A nanobody on a transcriptional regulator: nineteen residues of contact, one edit at a time

The most distinctive feature of the surface described here is a tryptophan, a broad aromatic residue carried on a helix and bordered by loops. It belongs to a putative transcriptional regulator from the bacterium Thiovulum sp. ES, and the sequence used may be only one domain of that protein. The binder is a nanobody, a single antibody domain that makes most of its contacts through three variable loops, the CDRs. Residues in both chains are numbered sequentially from the first one shown.

Target sequence: MEQKEAKNEENLVKKTCRELGITQKELAEYFGVTPKAVSNWATQKHKLPTNFYFLIDLIKTQRKYNSLMNAINNH

Starting nanobody: QVQLQESGGGLVQPGGSLRLSCAASGSTVSDGVVGWYRQAPGKQREPVAISMRGGRTLYAEPVKGRFTISRDNAQNKVYLQMNSLKPEDTAVYYCWLTLAEEGGESWGQGTQVTVSS

The tryptophan is Trp41 of the target. Near it lie Val33, Thr34, Lys36, Ala37 and Asn40, with His46 and Pro49 on the loop that follows. A second patch, formed by Phe31, Phe54, Leu55 and Leu58, is greasier. In the starting model, the nanobody's CDR3 lay along the first region, while its CDR2 and parts of its framework covered the second. Structures and binding effects alike were computed, with a model judging each interface, and nothing was measured. Each design below made one edit to the template, meaning the best design up to that point.

The first design changed glycine 104 to tyrosine. Gly104 sat in CDR3 and, having no side chain, only grazed His46 of the target. With glycine 104 to tyrosine, the binder was predicted to hold the target about as firmly as before, so the template was unchanged. In the model, Tyr104 rested against His46. The added aromatic contact seemingly brought little by itself.

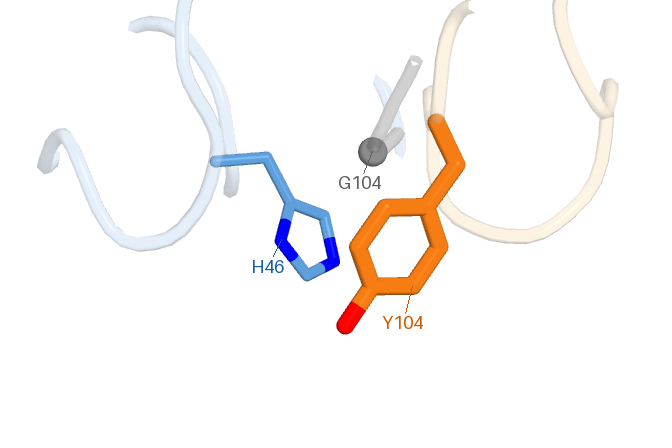
Glycine 104 to tyrosine, with the old residue in gray, the new side chain in orange and the target's His46 in blue. Dashes in these pictures mark polar contacts in a single prediction; only those that persist from model to model count as bonds in the text.

The next edit was glycine 103 to asparagine, one position earlier in CDR3. The backbone of Gly103 made a hydrogen bond to the target's Trp41. Seemingly, the asparagine variant's predicted affinity for the target was lower than the template's, and the edit was dropped. The model gave no dependable placement for Asn103, so its new contacts cannot be described. A likely reason is size: asparagine brings a side chain to a spot where glycine had none.

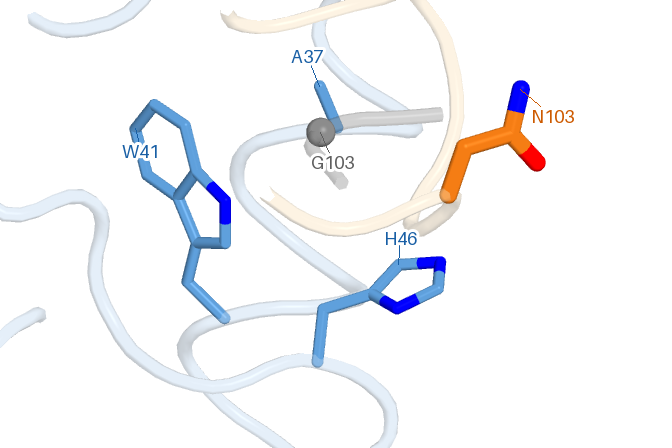
Glycine 103 to asparagine, laid onto the earlier design's pose, with the target's Ala37, Trp41 and His46.

Attention then moved to CDR2, where isoleucine 50 was changed to methionine. Ile50 had lain against Asn51, Phe54 and Leu55 of the target. The resulting binder was predicted to be about as tight as the template, which stayed in place. Met50 kept only the contact with Leu55, and the binder's Tyr37 lost its side-chain hydrogen bond to the backbone of Asn51. Both residues are hydrophobic, which may be why the swap cost so little.

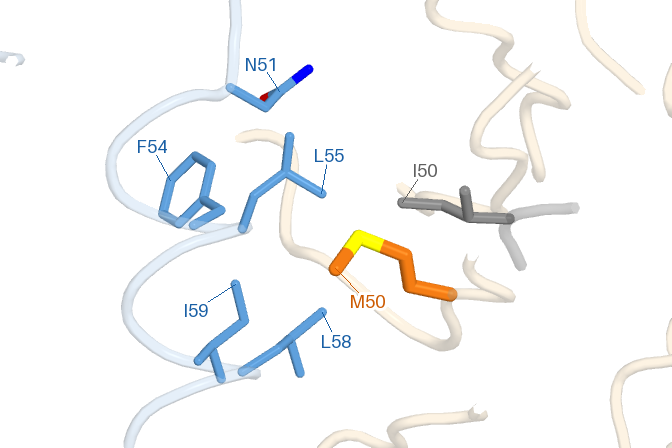
Isoleucine 50 to methionine, with the target's Asn51, Phe54, Leu55, Leu58 and Ile59.

Leucine 58 to phenylalanine came next, also in CDR2. The binder's Leu58 was in contact with the target's own Leu58, one greasy side chain against another. Leucine 58 to phenylalanine versus the template, in predicted binding: close to a tie, and the edit was not carried forward. Phe58 met the same target leucine. The larger ring gained no further partner in the model, which fits the unchanged result.

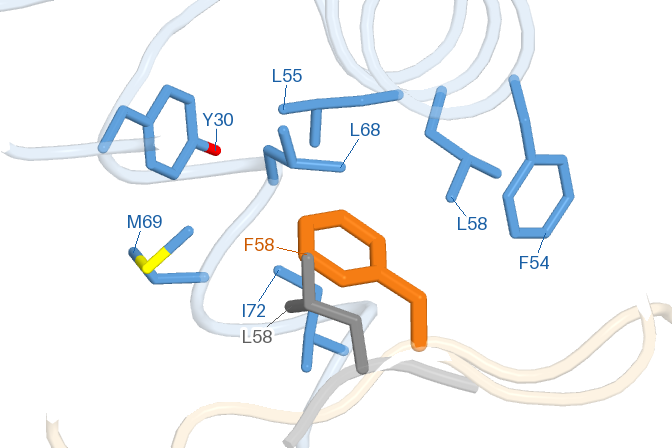
Leucine 58 to phenylalanine, with the target's Tyr30, Phe54, Leu55, Leu58, Leu68, Met69 and Ile72.

The following design replaced glutamate 105 with valine. Glu105, near the end of CDR3, rested on the target's Pro49, and its side chain formed hydrogen bonds to both the side chain and the backbone of Thr50. Probably, valine at 105 leaves the binder holding the target less tightly, and the template was kept. No reliable position for Val105 emerged from the model. Valine has no polar group with which to replace the lost hydrogen bonds, and that probably counted against it.

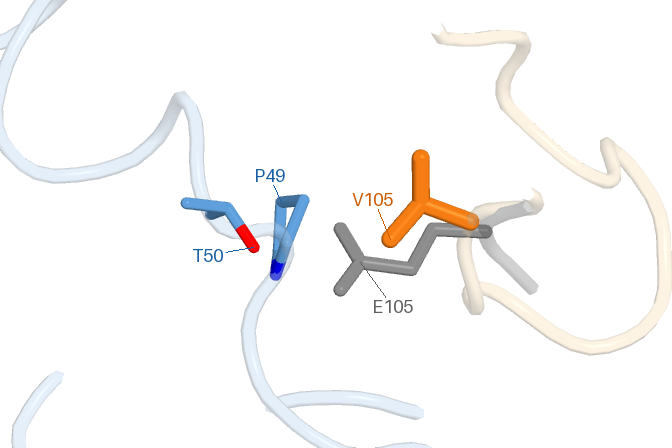
Glutamate 105 to valine, laid onto the earlier design's pose, with the target's Pro49 and Thr50.

The same position was then changed from glutamate to threonine, removing the same contacts with Pro49 and Thr50 from the starting residue. With glutamate 105 to threonine, the binder was expected to hold the target about as firmly as the template did, and the template stood. Thr105 still touched Pro49, but no hydrogen bond to Thr50 was modelled, and the binder's Tyr37 lost its contacts with Asn51. The listed contacts alone would suggest a loss. Threonine does remain polar, unlike valine, and this may have helped.

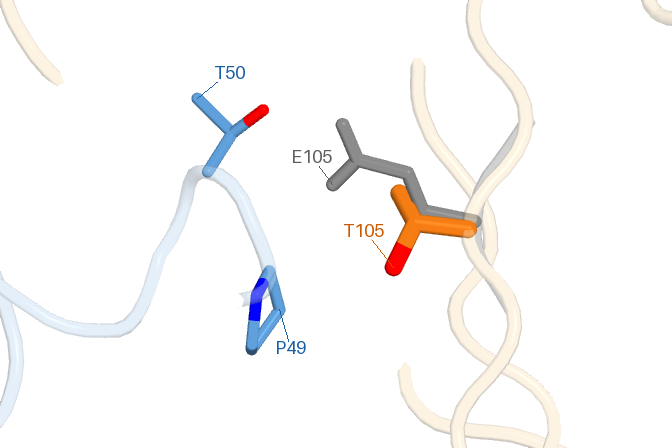
Glutamate 105 to threonine, with the target's Pro49 and Thr50.

Glutamate 101 to aspartate was a smaller change, shortening an acidic side chain in CDR3 by one carbon. What Glu101 offered the target was a hydrogen bond from its backbone to Thr34. Seemingly, the aspartate variant's predicted affinity was about the same as the template's, so nothing was carried forward. The backbone hydrogen bond to Thr34 remained. Since the side chain was not making this contact, its length probably mattered little.

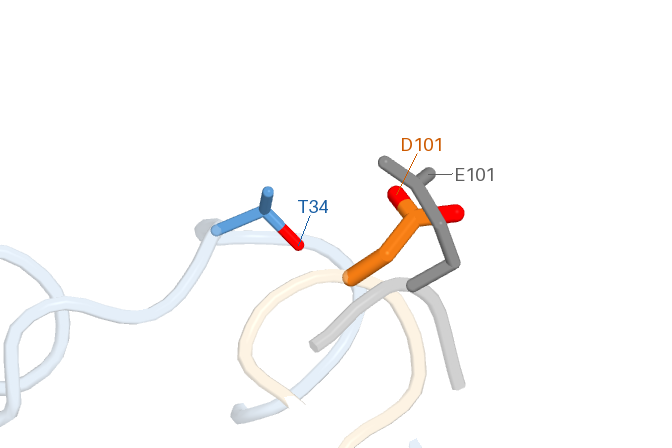
Glutamate 101 to aspartate, with the target's Thr34.

In CDR2, tyrosine 59 was changed to histidine. Tyr59 stood at the margin of the greasy patch, brushing Phe54 and Leu58 of the target. The histidine design was predicted to bind about as tightly as the template, and it was set aside. His59 brushed only Phe54. Elsewhere, the side chain of the binder's Arg53 gained a hydrogen bond to the backbone of Gly32, while Met52 lost its contact with Phe31. With so slight a contact to begin with, the residue at 59 probably had little to lose.

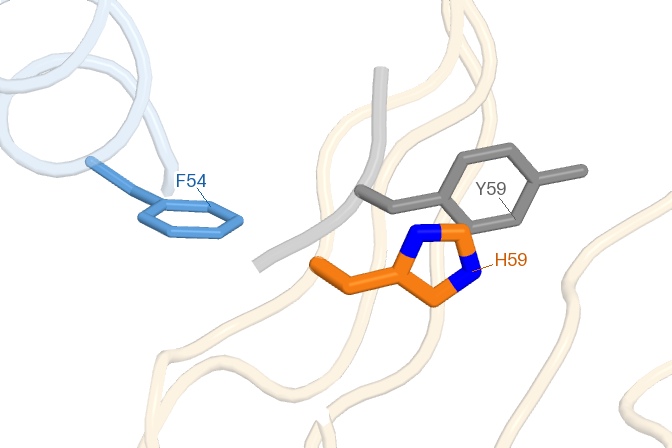
Tyrosine 59 to histidine, with the target's Phe54.

Tryptophan 96 to leucine followed, at the start of CDR3. The large ring system of Trp96 lay against the target's Asn51. Tryptophan 96 to leucine versus the template, in predicted binding: about even, and the template remained. Leu96 made only light contact with Thr50 and Asn51, and Arg53 again gained its hydrogen bond to the backbone of Gly32. The contact between Trp96 and the polar Asn51 apparently contributed little.

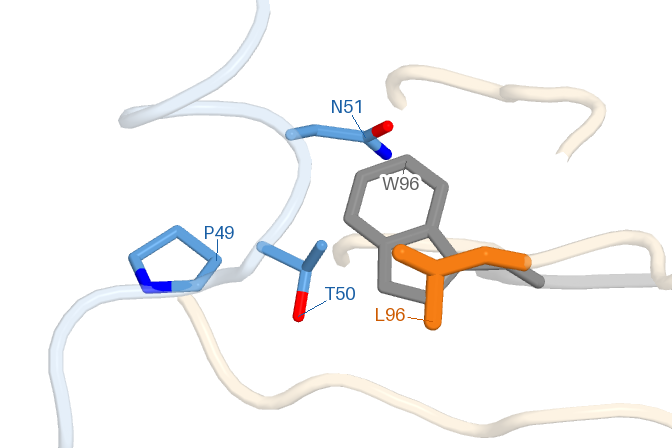
Tryptophan 96 to leucine, with the target's Pro49, Thr50 and Asn51.

The next design changed threonine 98 to leucine. Thr98, in the middle of CDR3, faced the target's Trp41 and Pro49 but made only faint contact with them. Probably, leucine at 98 leaves the binder holding the target more tightly, and this edit was carried forward into a new template. Leu98 fitted against Val33, Trp41 and Pro49, although Ile50 lost its contact with Leu55. The likely reason is that a larger, fully hydrophobic side chain suits these three nonpolar neighbors better than a small polar one.

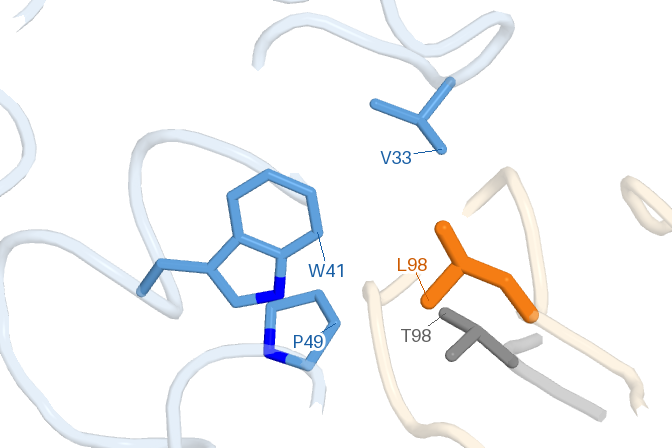
Threonine 98 to leucine, with the target's Val33, Trp41 and Pro49.

Glycine 104 to tyrosine was then tried again, now in a template that carried Leu98. As before, Gly104 barely reached His46. With this edit the binder was predicted to hold the target more firmly than the template, and Tyr104 joined Leu98 in the new template. The modelled contact was the one seen earlier, the tyrosine ring against His46. The contacts therefore do not explain why the edit helped here and not in the starting design; the presence of Leu98 may matter, but that is only a possibility.

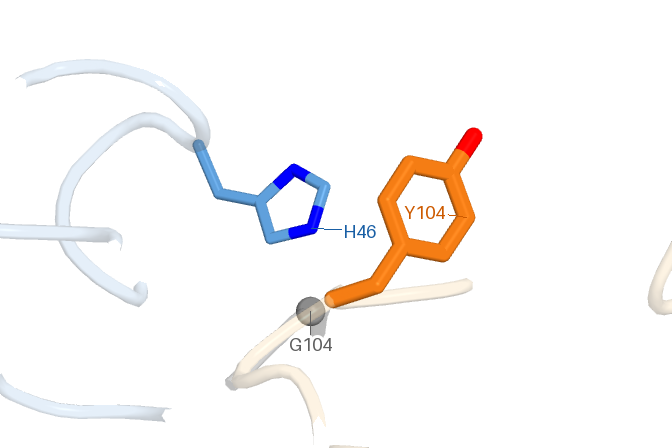
Glycine 104 to tyrosine in the template carrying Leu98, with the target's His46.

Glutamate 102 to threonine came next. In this template the acidic side chain of Glu102 formed a salt bridge with the target's Lys36 and a hydrogen bond to Asn40, and its backbone made another hydrogen bond to Asn40. Seemingly, the threonine variant's predicted affinity was lower than the template's, and the edit was rejected. Only the backbone hydrogen bond to Asn40 survived. Nearby, Ala100 lost its contact with Val33, and Glu101 lost a backbone-to-backbone hydrogen bond with Ala37. Loss of the negative charge opposite Lys36 is a likely cause.

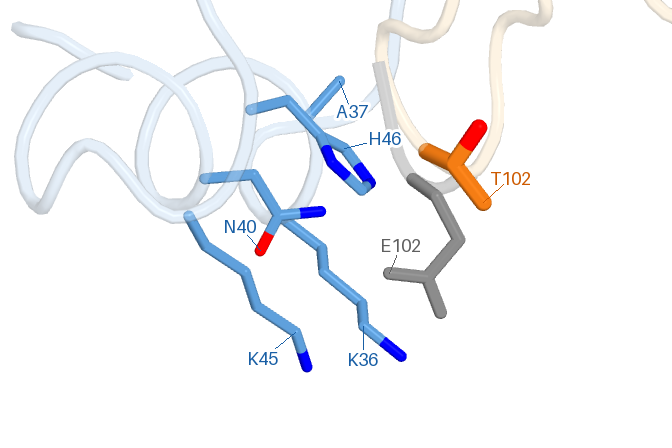
Glutamate 102 to threonine, with the target's Lys36, Ala37, Asn40, Lys45 and His46.

Isoleucine 50 was then changed to serine, a small polar residue. In the current template Ile50 did no more than skim the target's Asn51. The serine design was predicted to be about as tight a binder as the template, which was retained. Ser50 made no lasting contact with the target. Since the isoleucine was touching so little in this model, its removal probably cost little.

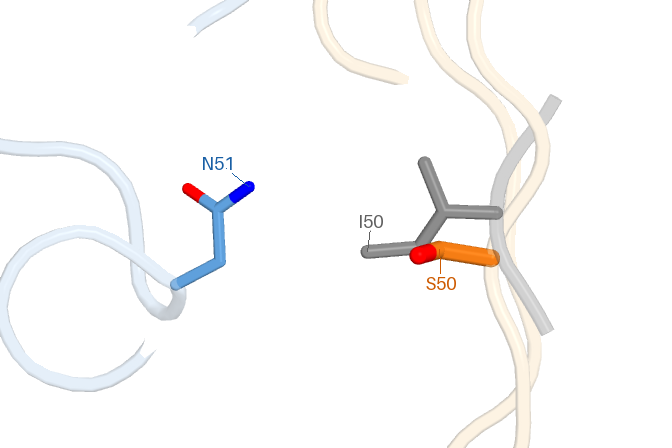
Isoleucine 50 to serine, with the target's Asn51.

Alanine 100 to tyrosine put a large aromatic residue into CDR3. Ala100 touched Val33 with its small side chain, and hydrogen bonds from its backbone held Thr34. Alanine 100 to tyrosine versus the template, in predicted binding: advantage to the template, which was kept. Tyr100 actually touched more of the target, reaching Gly32, Val33 and Thr34, and it retained the hydrogen bonds to Thr34. The neighboring Glu101, however, lost its backbone pairing with Ala37. Perhaps the tyrosine was too bulky for this spot.

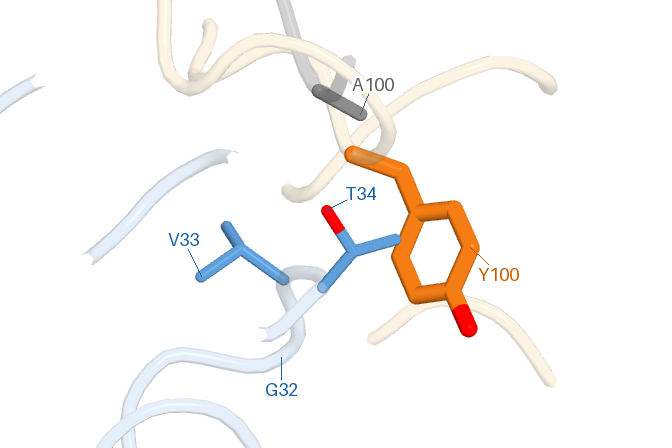
Alanine 100 to tyrosine, with the target's Gly32, Val33 and Thr34.

Position 102 was revisited with glutamate to tyrosine. The residue being replaced was again the one that bridged to Lys36 and bonded to Asn40 through both side chain and backbone. Probably, tyrosine at 102 leaves the binder holding the target less tightly, and the template was unchanged. Tyr102 lay against Lys36 and kept the backbone hydrogen bond to Asn40. It touched the lysine without offering it a negative charge, which may explain the loss.

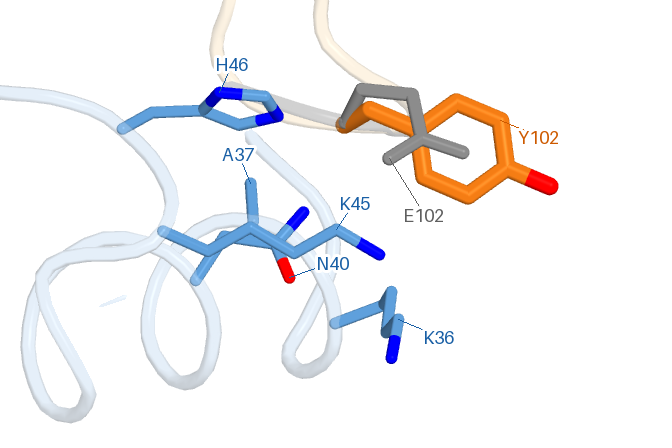
Glutamate 102 to tyrosine, with the target's Lys36, Ala37, Asn40, Lys45 and His46.

Glutamate 105 to proline was next. Glu105 now rested on both Pro49 and Thr50, and its side chain still made hydrogen bonds to the side chain and backbone of Thr50. With proline there, the binder was predicted to hold the target far less firmly, and the edit was discarded. The model offered no trustworthy placement for Pro105. Its nonpolar side chain cannot supply the hydrogen bonds that glutamate made, a probable part of the large loss.

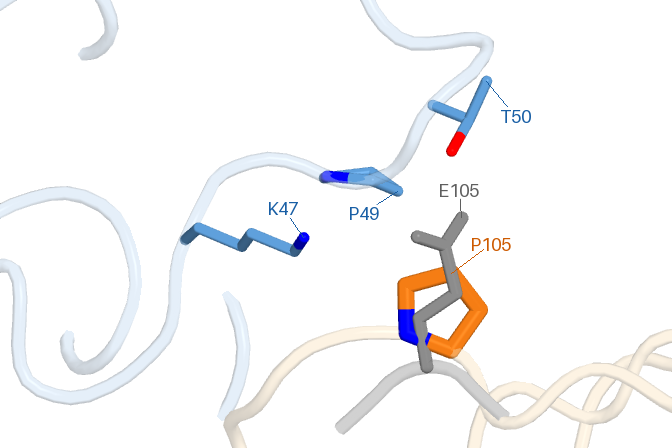
Glutamate 105 to proline, laid onto the earlier design's pose, with the target's Lys47, Pro49 and Thr50.

Methionine 52 to phenylalanine returned to CDR2. Met52, a flexible hydrophobic residue, lay against the target's Phe31. Seemingly, the phenylalanine variant's predicted affinity was higher than the template's, and Phe52 was carried forward alongside Leu98 and Tyr104. Phe52 kept the contact with Phe31 and added one with Leu55. An aromatic ring probably suits this nonpolar pair, with more surface shared between binder and target.

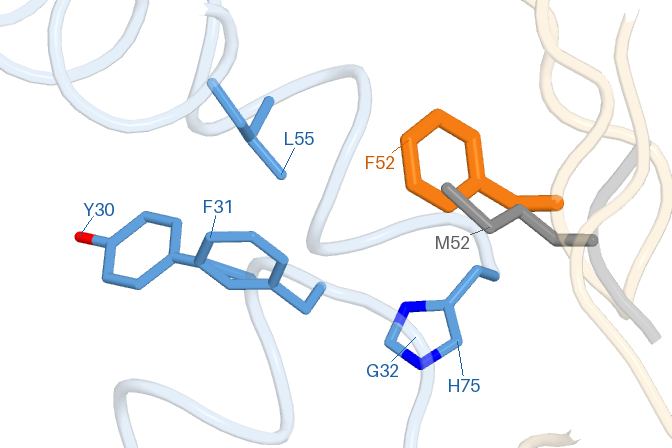
Methionine 52 to phenylalanine, with the target's Tyr30, Phe31, Gly32, Leu55 and His75.

Glutamate 105 was next changed to isoleucine, again replacing the residue that contacted Pro49 and Thr50 and made side-chain hydrogen bonds to the latter. The isoleucine design was predicted to be a far looser binder than the template, which stayed. Ile105 had no dependable modelled position. Like valine and proline, isoleucine is nonpolar and cannot replace those hydrogen bonds, a likely contributor to the result.

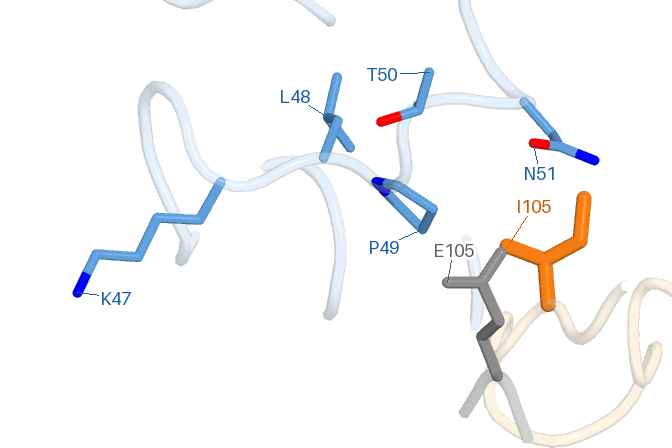
Glutamate 105 to isoleucine, with the target's Lys47, Leu48, Pro49, Thr50 and Asn51.

The last design changed glutamate 101 to tyrosine. Glu101 was using its backbone for hydrogen bonds to Thr34 and Ala37. Glutamate 101 to tyrosine versus the template, in predicted binding: roughly a tie, so the edit was not adopted. Tyr101 kept both backbone hydrogen bonds and added a side-chain contact with Thr34, while Arg53 lost its hydrogen bond to the backbone of Gly32. The preserved backbone contacts probably account for much of the tolerance.

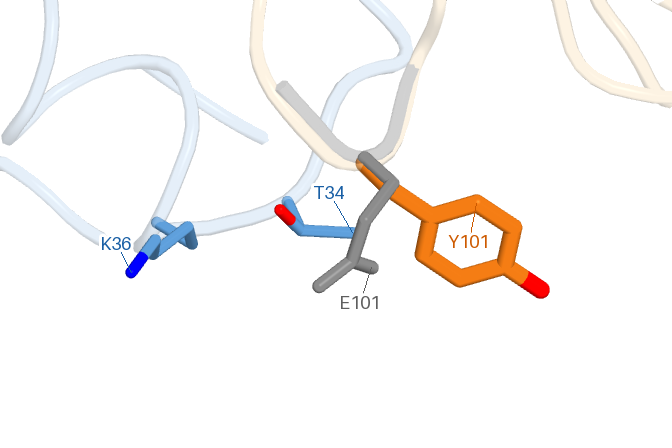
Glutamate 101 to tyrosine, with the target's Thr34 and Lys36.

The best design overall was therefore the template with three edits: threonine 98 to leucine, glycine 104 to tyrosine and methionine 52 to phenylalanine. It was predicted to bind far better than the starting nanobody, though its modelled interface carries only moderate confidence.

Final nanobody: QVQLQESGGGLVQPGGSLRLSCAASGSTVSDGVVGWYRQAPGKQREPVAISFRGGRTLYAEPVKGRFTISRDNAQNKVYLQMNSLKPEDTAVYYCWLLLAEEGYESWGQGTQVTVSS

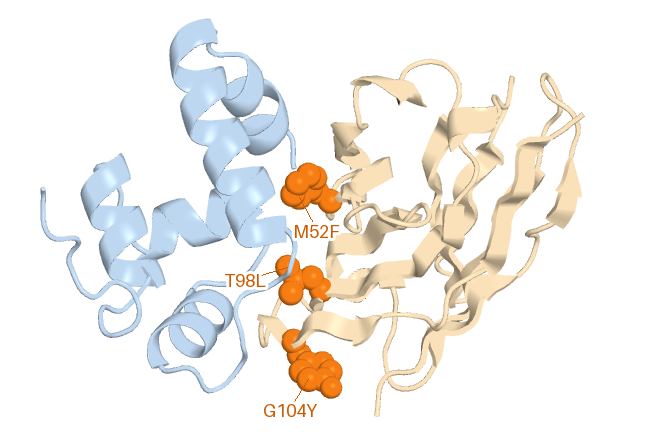
The whole final complex, with the target in pale blue, the binder in pale orange and the side chains that differ from the start as orange spheres.

What this target wants, as far as the predictions show, begins around Trp41. They favor a sizeable hydrophobic side chain at binder position 98, where leucine meets Val33, Trp41 and Pro49. On the second patch they favor an aromatic residue at 52, where phenylalanine covers Phe31 and Leu55. Tyrosine at 104, against His46, is a more guarded recommendation, since it was neutral in the starting design and helpful only once Leu98 was present.

Two acidic positions deserve protection. Glutamate at 102 faces Lys36 and Asn40, and both threonine and tyrosine were predicted to be worse there. At 105, glutamate reaches Thr50. Threonine was tolerated in the starting design, but valine, proline and isoleucine all lost ground, so nonpolar replacements are best avoided. The predictions also favor keeping glycine at 103 and a small residue at 100, though each rests on a single substitution.

Other positions appear more forgiving. At 101 the backbone does the main work, and aspartate and tyrosine both kept pace with glutamate. Position 50 accepted methionine and serine. The single changes tried at 58, 59 and 96 made little difference, though all three were tested only in the starting design. For this surface, then, the predictions favor filling the nonpolar spots at 98 and 52, keeping the acids at 102 and 105, and avoiding bulk at 100 and 103.